A phenylalanine in a target loop sits among several nonpolar side chains of the starting nanobody. The target is a winged helix-turn-helix domain-containing protein from Pseudomonas. All complexes here are modelled, and all binding outcomes are predicted from them rather than measured.

Target sequence: MDSTNQNINTCSTQSASIRSWLEAGKTITAGEALKQFSCFRLAARINDLRAEGMQISSRQIAVTNAQGKKVRVAEYELAKKVSA

Starting nanobody: QVQLVESGGGSVQAGGSLRLSCAASGNYSSLLYMGWFRQGPGKEREGVASITLGDGSTYYTDSVKGRFTISQDNAKNTIYLQMNSLKPEDTAMYFCAGLGVDEDYPGGGNLLEYWGRGTQVTVSS

In silico complex, binder last:
Amino acid sequence: MDSTNQNINTCSTQSASIRSWLEAGKTITAGEALKQFSCFRLAARINDLRAEGMQISSRQIAVTNAQGKKVRVAEYELAKKVSA
Amino acid sequence: QVQLVESGGGSVQAGGSLRLSCAASGNYSSLLYMGWFRQGPGKEREGVASITLGDGSTYYTDSVKGRFTISQDNAKNTIYLQMNSLKPEDTAMYFCAGLGVDEDYPGGGNLLEYWGRGTQVTVSS
Repeated sequence: MDSTNQNINTCSTQSASIRSWLEAGKTITAGEALKQFSCFRLAARINDLRAEGMQISSRQIAVTNAQGKKVRVAEYELAKKVSA
Repeated sequence: QVQLVESGGGSVQAGGSLRLSCAASGNYSSLLYMGWFRQGPGKEREGVASITLGDGSTYYTDSVKGRFTISQDNAKNTIYLQMNSLKPEDTAMYFCAGLGVDEDYPGGGNLLEYWGRGTQVTVSS
């Protein structure tokens, strides 16, 4: 139990929201998870979903930090079906 | 490491205004996102507002839109929450939060979360 008590976005609630988002064909980064679901631990939620059997791929994208420099963060999406 | 310290809380009559500040110290350049969360009596903590430090884009929960404004001053490593037209329902402990890159694993996609200790806002009718 985290020390914040009664958070409105529990691990399972956040995972369910992120699952629905990904199943709708959308991609997600930590910034979007924060804005949409108040989720601070996107990577942990992605790991939980992978353990439940979701095929989630990731890539690095550039975002800008507070100093104006580009840094890389993960962007997640459902793995695309490979075709011949 | 980053440390977050809130200030500006207090008691105010309904309809009044307060401005919260959150000063970040330590490795501020590692932060990508900051925001405010609140927890009222008997309620779960909820997100209030957030800001992307690199481009200044903002998000607000519906119950505060038009009344609250989040802003940043990167020269002072500080974000603010201007709270206008306060209602008794805004009574809560307000927490500053941040997400930053993990310098031990840059590019790994995992971000570190930081929380302040909170500042109390009480709005009386």

Numbering is sequential along each chain and follows no antibody scheme. That phenylalanine, target F40, meets binder F37, A97, L99 and W115, while binder E113 pairs with neighbouring target R41. CDR1 lies along target V63 to Q67, and CDR2 reaches a target helix at K35. All mutations are in the binder.

## Step 1: S29G/L99N

S29 touches target Q67 and hydrogen-bonds through its backbone to target N65; L99 rests on target L34 and F40. With S29G/L99N, the binder is predicted to bind about as before, so the starting design remains the template, the best so far.

G29 and binder L31 gain backbone hydrogen bonds to target A66, while N99 loses target L34. These effects may cancel.

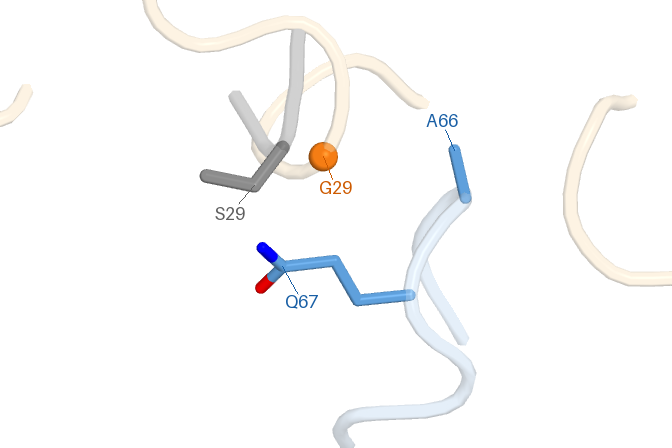
S29G beside target A66 and Q67, with the old side chain gray, the new one orange and target residues blue. The close-ups each come from a single predicted structure, whose polar contacts are dashed; the text counts only contacts that most of the models share.

## Step 2: S30D/Y59T

S30 has no steady partner, and Y59 lies against target K35. With these mutations, predicted recognition improves, and both enter the template.

D30 is likewise unengaged, and T59 still meets target K35. Elsewhere, binder N110 gains a hydrogen bond to target Y76, while CDR1 loses contact with target V63 and A30. The local contacts do not explain the gain.

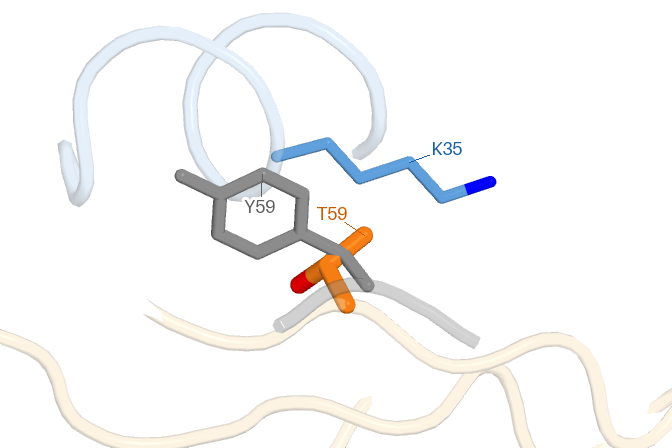
Y59T beside target K35.

## Step 3: L111E/E113D

L111 now rests on target V73, and E113 forms a salt bridge with target R41. The predicted consequence for complex formation is a loss, and the template stands.

D113 keeps the bridge, but E111 shifts to target A30, and CDR3 loses hydrogen bonds to target A74 and Y76. A carboxylate may suit this nonpolar patch poorly, though neither mutation is isolated.

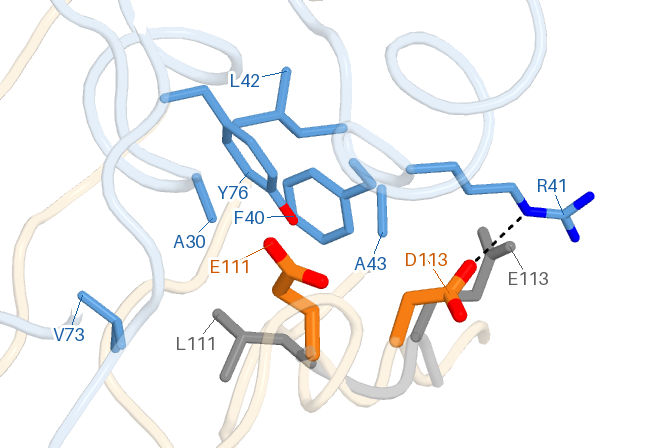
L111E/E113D among target A30, F40, R41, V73 and Y76.

## Step 4: S29G/S50Y

S29 meets target N65 and Q67, and S50 touches target L34. Following S29G/S50Y, the binder is expected to bind more strongly, and both are carried forward.

G29 keeps the backbone bond to target N65. Y50 retains target L34 and extends to hydrogen-bond with target S38, while binder L32 regains target V63. Tyrosine's reach plausibly helps, though glycine may contribute.

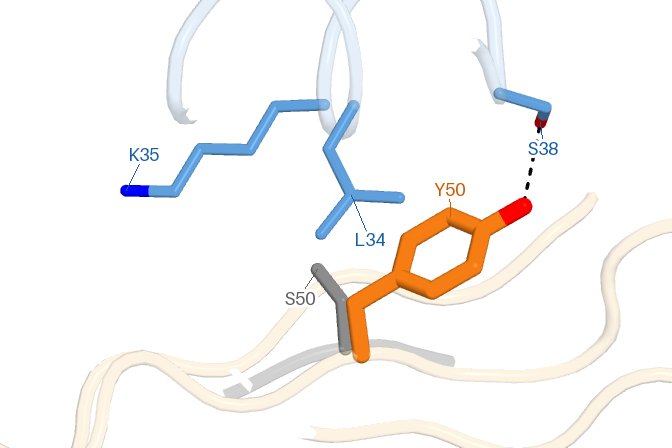
S50Y with target L34, K35 and S38.

## Step 5: G29R/G98E

G29 bonds through its backbone to target N65, and G98 grazes target F40. The computed verdict is an impaired binder, and neither mutation is kept.

R29 only brushes target Q67, and E98 gains nothing. Binder D30 and L31 pick up hydrogen bonds, but Y28 and N74 let go of target A66. The long arginine may reseat CDR1, or the glutamate may be awkward near an aromatic ring.

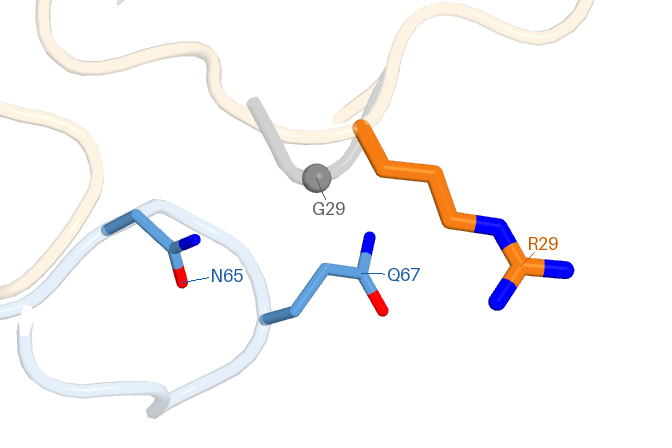
G29R near target N65 and Q67.

## Step 6: Y50S/E113D

Y50 spans target L34 and S38, while E113 meets target F40 and R41. Once these mutations are made, modelled binding is looser, so the template is unchanged.

D113 preserves the glutamate's contacts, whereas S50 falls short of target S38. That lost packing and hydrogen bond seem the likelier cost.

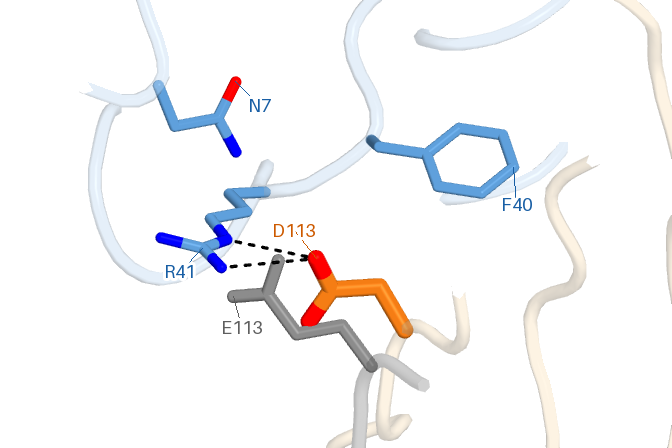
E113D with target N7, F40 and R41.

## Step 7: Y33H/G98D

Y33 lies on target G31 and L34, and G98 is at the edge of target F40. With this pair, predicted recognition deteriorates sharply, and the template stays.

No reliable pose emerges, so there are no contacts to read. Histidine may cover the helix less well, or aspartate may bury a charge.

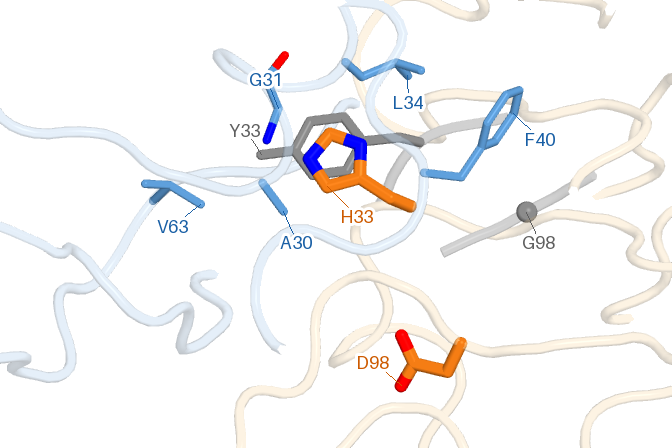
Y33H/G98D with target G31, L34 and F40.

## Step 8: L31Q/E113W

L31 skims target N65 and A66, and E113 holds the salt bridge to target R41. The computed consequence is a large loss, and the pair is dropped.

W113 touches target F40 and R41 but cannot pair with the charge. Since G29 and Q31 actually gain backbone hydrogen bonds, the missing bridge is the leading suspect.

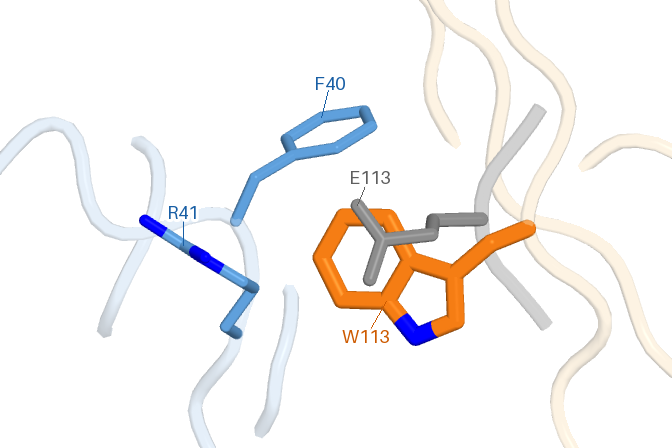
E113W beside target F40 and R41.

## Step 9: L32E/S57K

L32 nestles among target V63, N65 and V71, and S57 just reaches target K35. Following L32E/S57K, the binder is predicted to bind far more weakly, and neither is retained.

The complex has no dependable arrangement. A carboxylate between valines and a lysine beside another lysine could each be unfavorable.

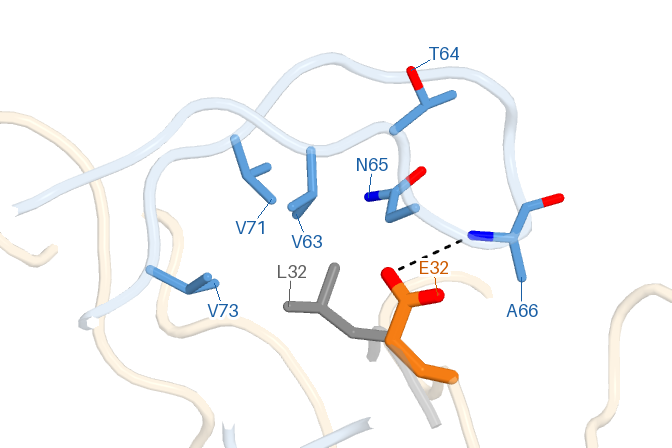
L32E among target V63, N65 and V71.

## Step 10: G108A/L111F

G108 lightly touches target Q60, as L111 does target A30 and V73. The variant is predicted to be a poorer binder, leaving the template in place.

F111 settles more fully on the leucine's partners, while A108 has no stable contact. The contacts offer no clear reason, and the added packing does not bring a better result.

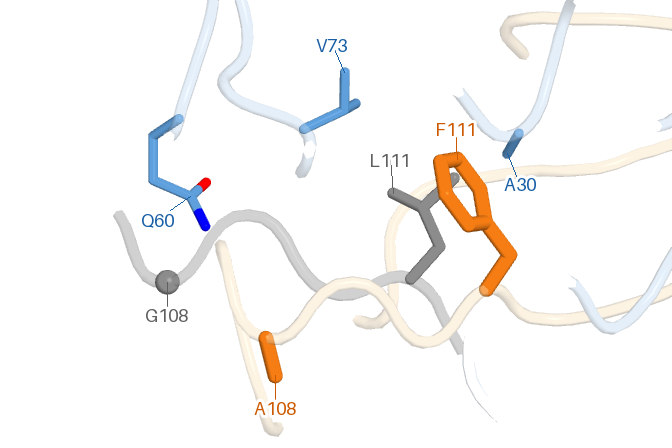
G108A/L111F with target A30, Q60 and V73.

## Step 11: Y33H/L99P

Y33 covers target G31 and L34, and L99 leans on target F40. Once both are replaced, expected binding is much looser, and the template is retained.

The binder cannot be placed with confidence. Y33H is shared with step 7, which casts suspicion on it, but proline could also distort the base of CDR3.

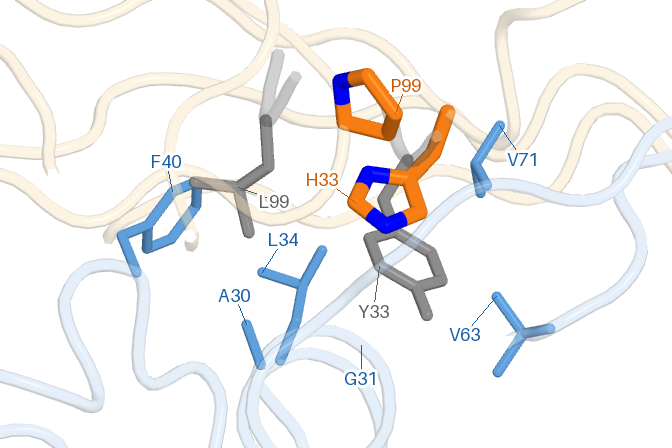
Y33H/L99P with target G31, L34 and F40.

## Step 12: G54S/E113D

G54 grazes target T64, N65 and A66, and E113 meets target F40 and R41. With G54S/E113D, modelled recognition improves, and this becomes the template.

S54 rests against target T64, and D113 keeps the salt bridge. The CDR1 backbone gains hydrogen bonds to target A66 and Q67, although binder L32 releases target V71 and binder N74 loses its bond to target A66. Closer backbone pairing may explain the gain. Since E113D also appears in steps 3 and 6, its own effect remains uncertain.

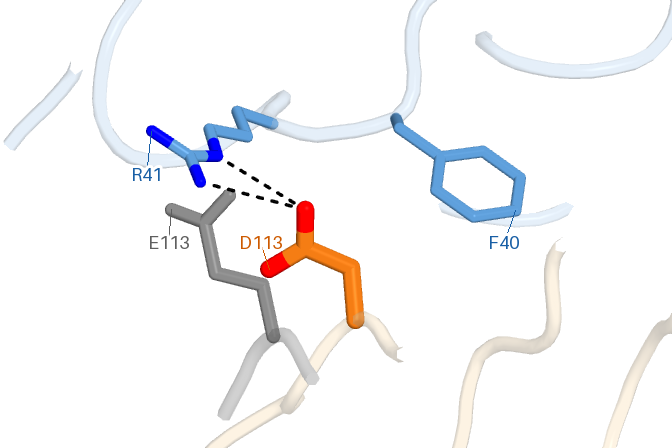
E113D beside target F40 and R41.

## Step 13: Y28L/V101D

Y28 lies against target A66, and V101 against target V71. For complex formation the prediction is a large loss, so neither goes forward.

L28 merely brushes target Q67, and binder G29 loses its backbone bonds to target A66 and Q67. D101 stays against the valine. Loosened CDR1 pairing and a charge on a nonpolar surface may outweigh new CDR3 hydrogen bonds to target Q60.

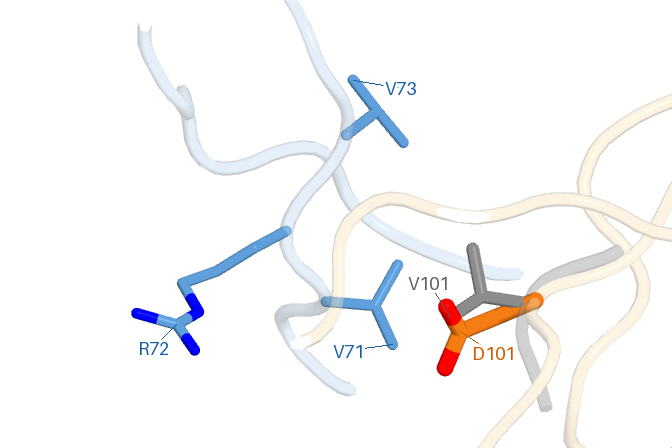
V101D with target V71, R72 and V73.

## Step 14: Y50R/L53F

Y50 engages target L34 and S38, and L53 touches target A66. Following these mutations, computed binding is far weaker, and the template holds.

No trustworthy pose results. Arginine might be repelled by target K35, or phenylalanine might crowd the target loop.

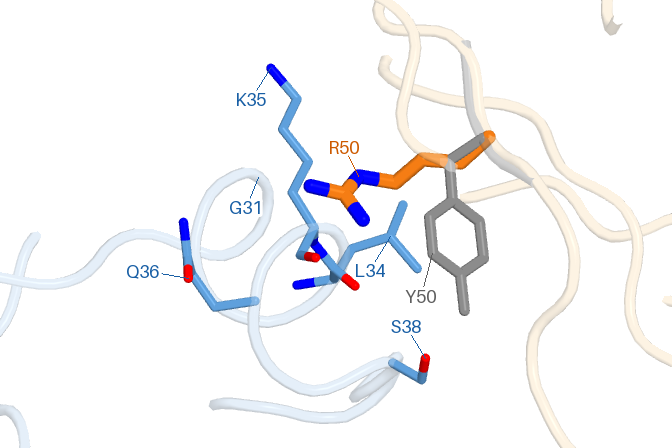
Y50R, laid onto the template's pose, near target L34, K35 and S38.

## Step 15: L31F/L32A

L31 pairs through its backbone with target A66, and L32 contacts target V63 and N65. The predicted verdict is a badly impaired binder, which is set aside.

Its placement is too uncertain to interpret. Alanine probably leaves the leucine's space unfilled, though the neighbouring phenylalanine may also interfere.

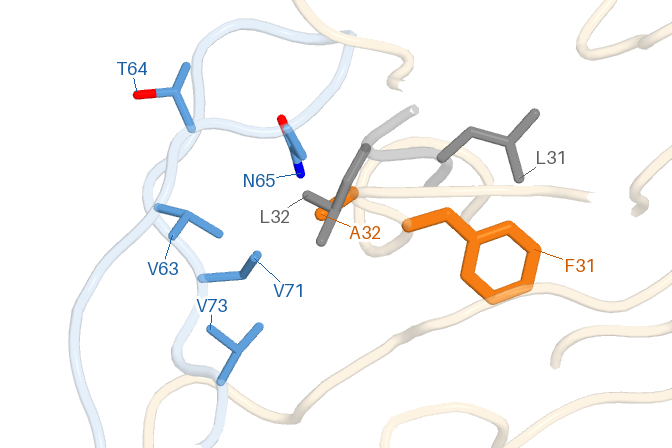
L31F/L32A with target V63, N65 and V71.

## Step 16: D30T/L32N

D30 skims target N65 and Q67, while L32 sits on target V63 and N65. With D30T/L32N in place, the binder is expected to bind much more loosely, and both are discarded.

T30 stays peripheral, and N32 keeps target N65 but loses target V63. Together with steps 9 and 15, this suggests that position 32 needs hydrophobic bulk, although it never changes alone.

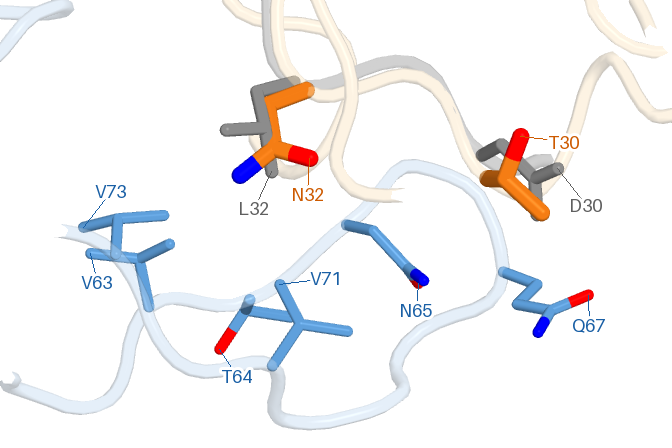
D30T/L32N with target V63, N65 and Q67.

## Step 17: Y50S/T59Y

Y50 touches target L34 and hydrogen-bonds to target S38, while T59 meets target K35. Should both revert, recognition is predicted to deteriorate, so the template stays.

Y59 gains a hydrogen bond to the backbone of target K35, but binder T52 loses its bond to that residue, and S50 loses target S38. As in step 6, the shorter side chain at 50 is a plausible cost.

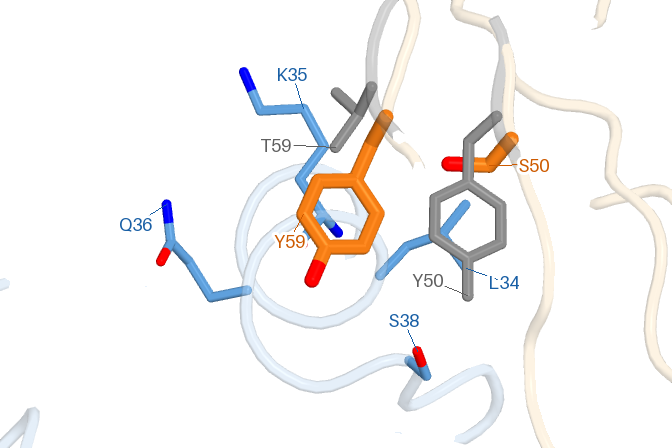
Y50S/T59Y with target L34, K35 and S38.

## What the target favors

The best design is the template from step 12, S29G/S30D/S50Y/G54S/Y59T/E113D. It is predicted to bind far better than the start, with a confidently modelled interface.

Its sequence: QVQLVESGGGSVQAGGSLRLSCAASGNYGDLLYMGWFRQGPGKEREGVAYITLSDGSTTYTDSVKGRFTISQDNAKNTIYLQMNSLKPEDTAMYFCAGLGVDEDYPGGGNLLDYWGRGTQVTVSS

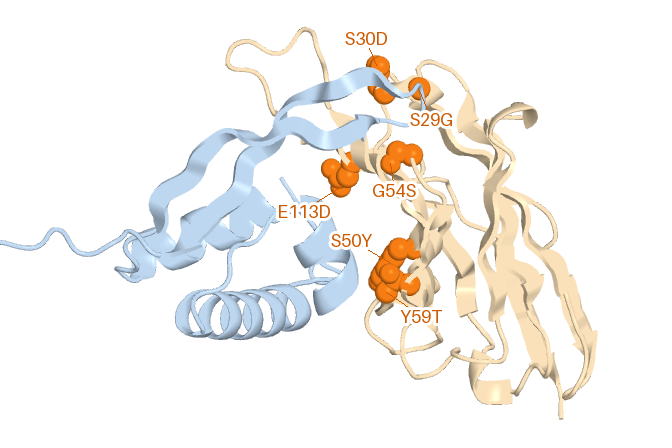
The whole complex, with the target pale blue, the binder pale orange and side chains that differ from the start as orange spheres.

The predictions favor a nonpolar cradle of binder F37, A97, L99 and W115 around target F40, with an acid at 113 for target R41. Either glutamate or aspartate makes that bridge. Along target G31 to S38, they favor tyrosines at binder 33 and 50, with threonines at 52 and 59 meeting target K35.

At target V63 to Q67, the preferred arrangement has binder G29 and L31 pairing through their backbones, leucine at 32, and Y28, L53 and a small S54 alongside. Binder V101 covers target V71, and binder E103 pairs with target K69.

The predictions discourage small or polar residues at 32, histidine at 33, serine or arginine at 50, acids at 98, 101 or 111, and removing the charge at 113. Because every step changes a pair of residues, each single-position preference remains an inference.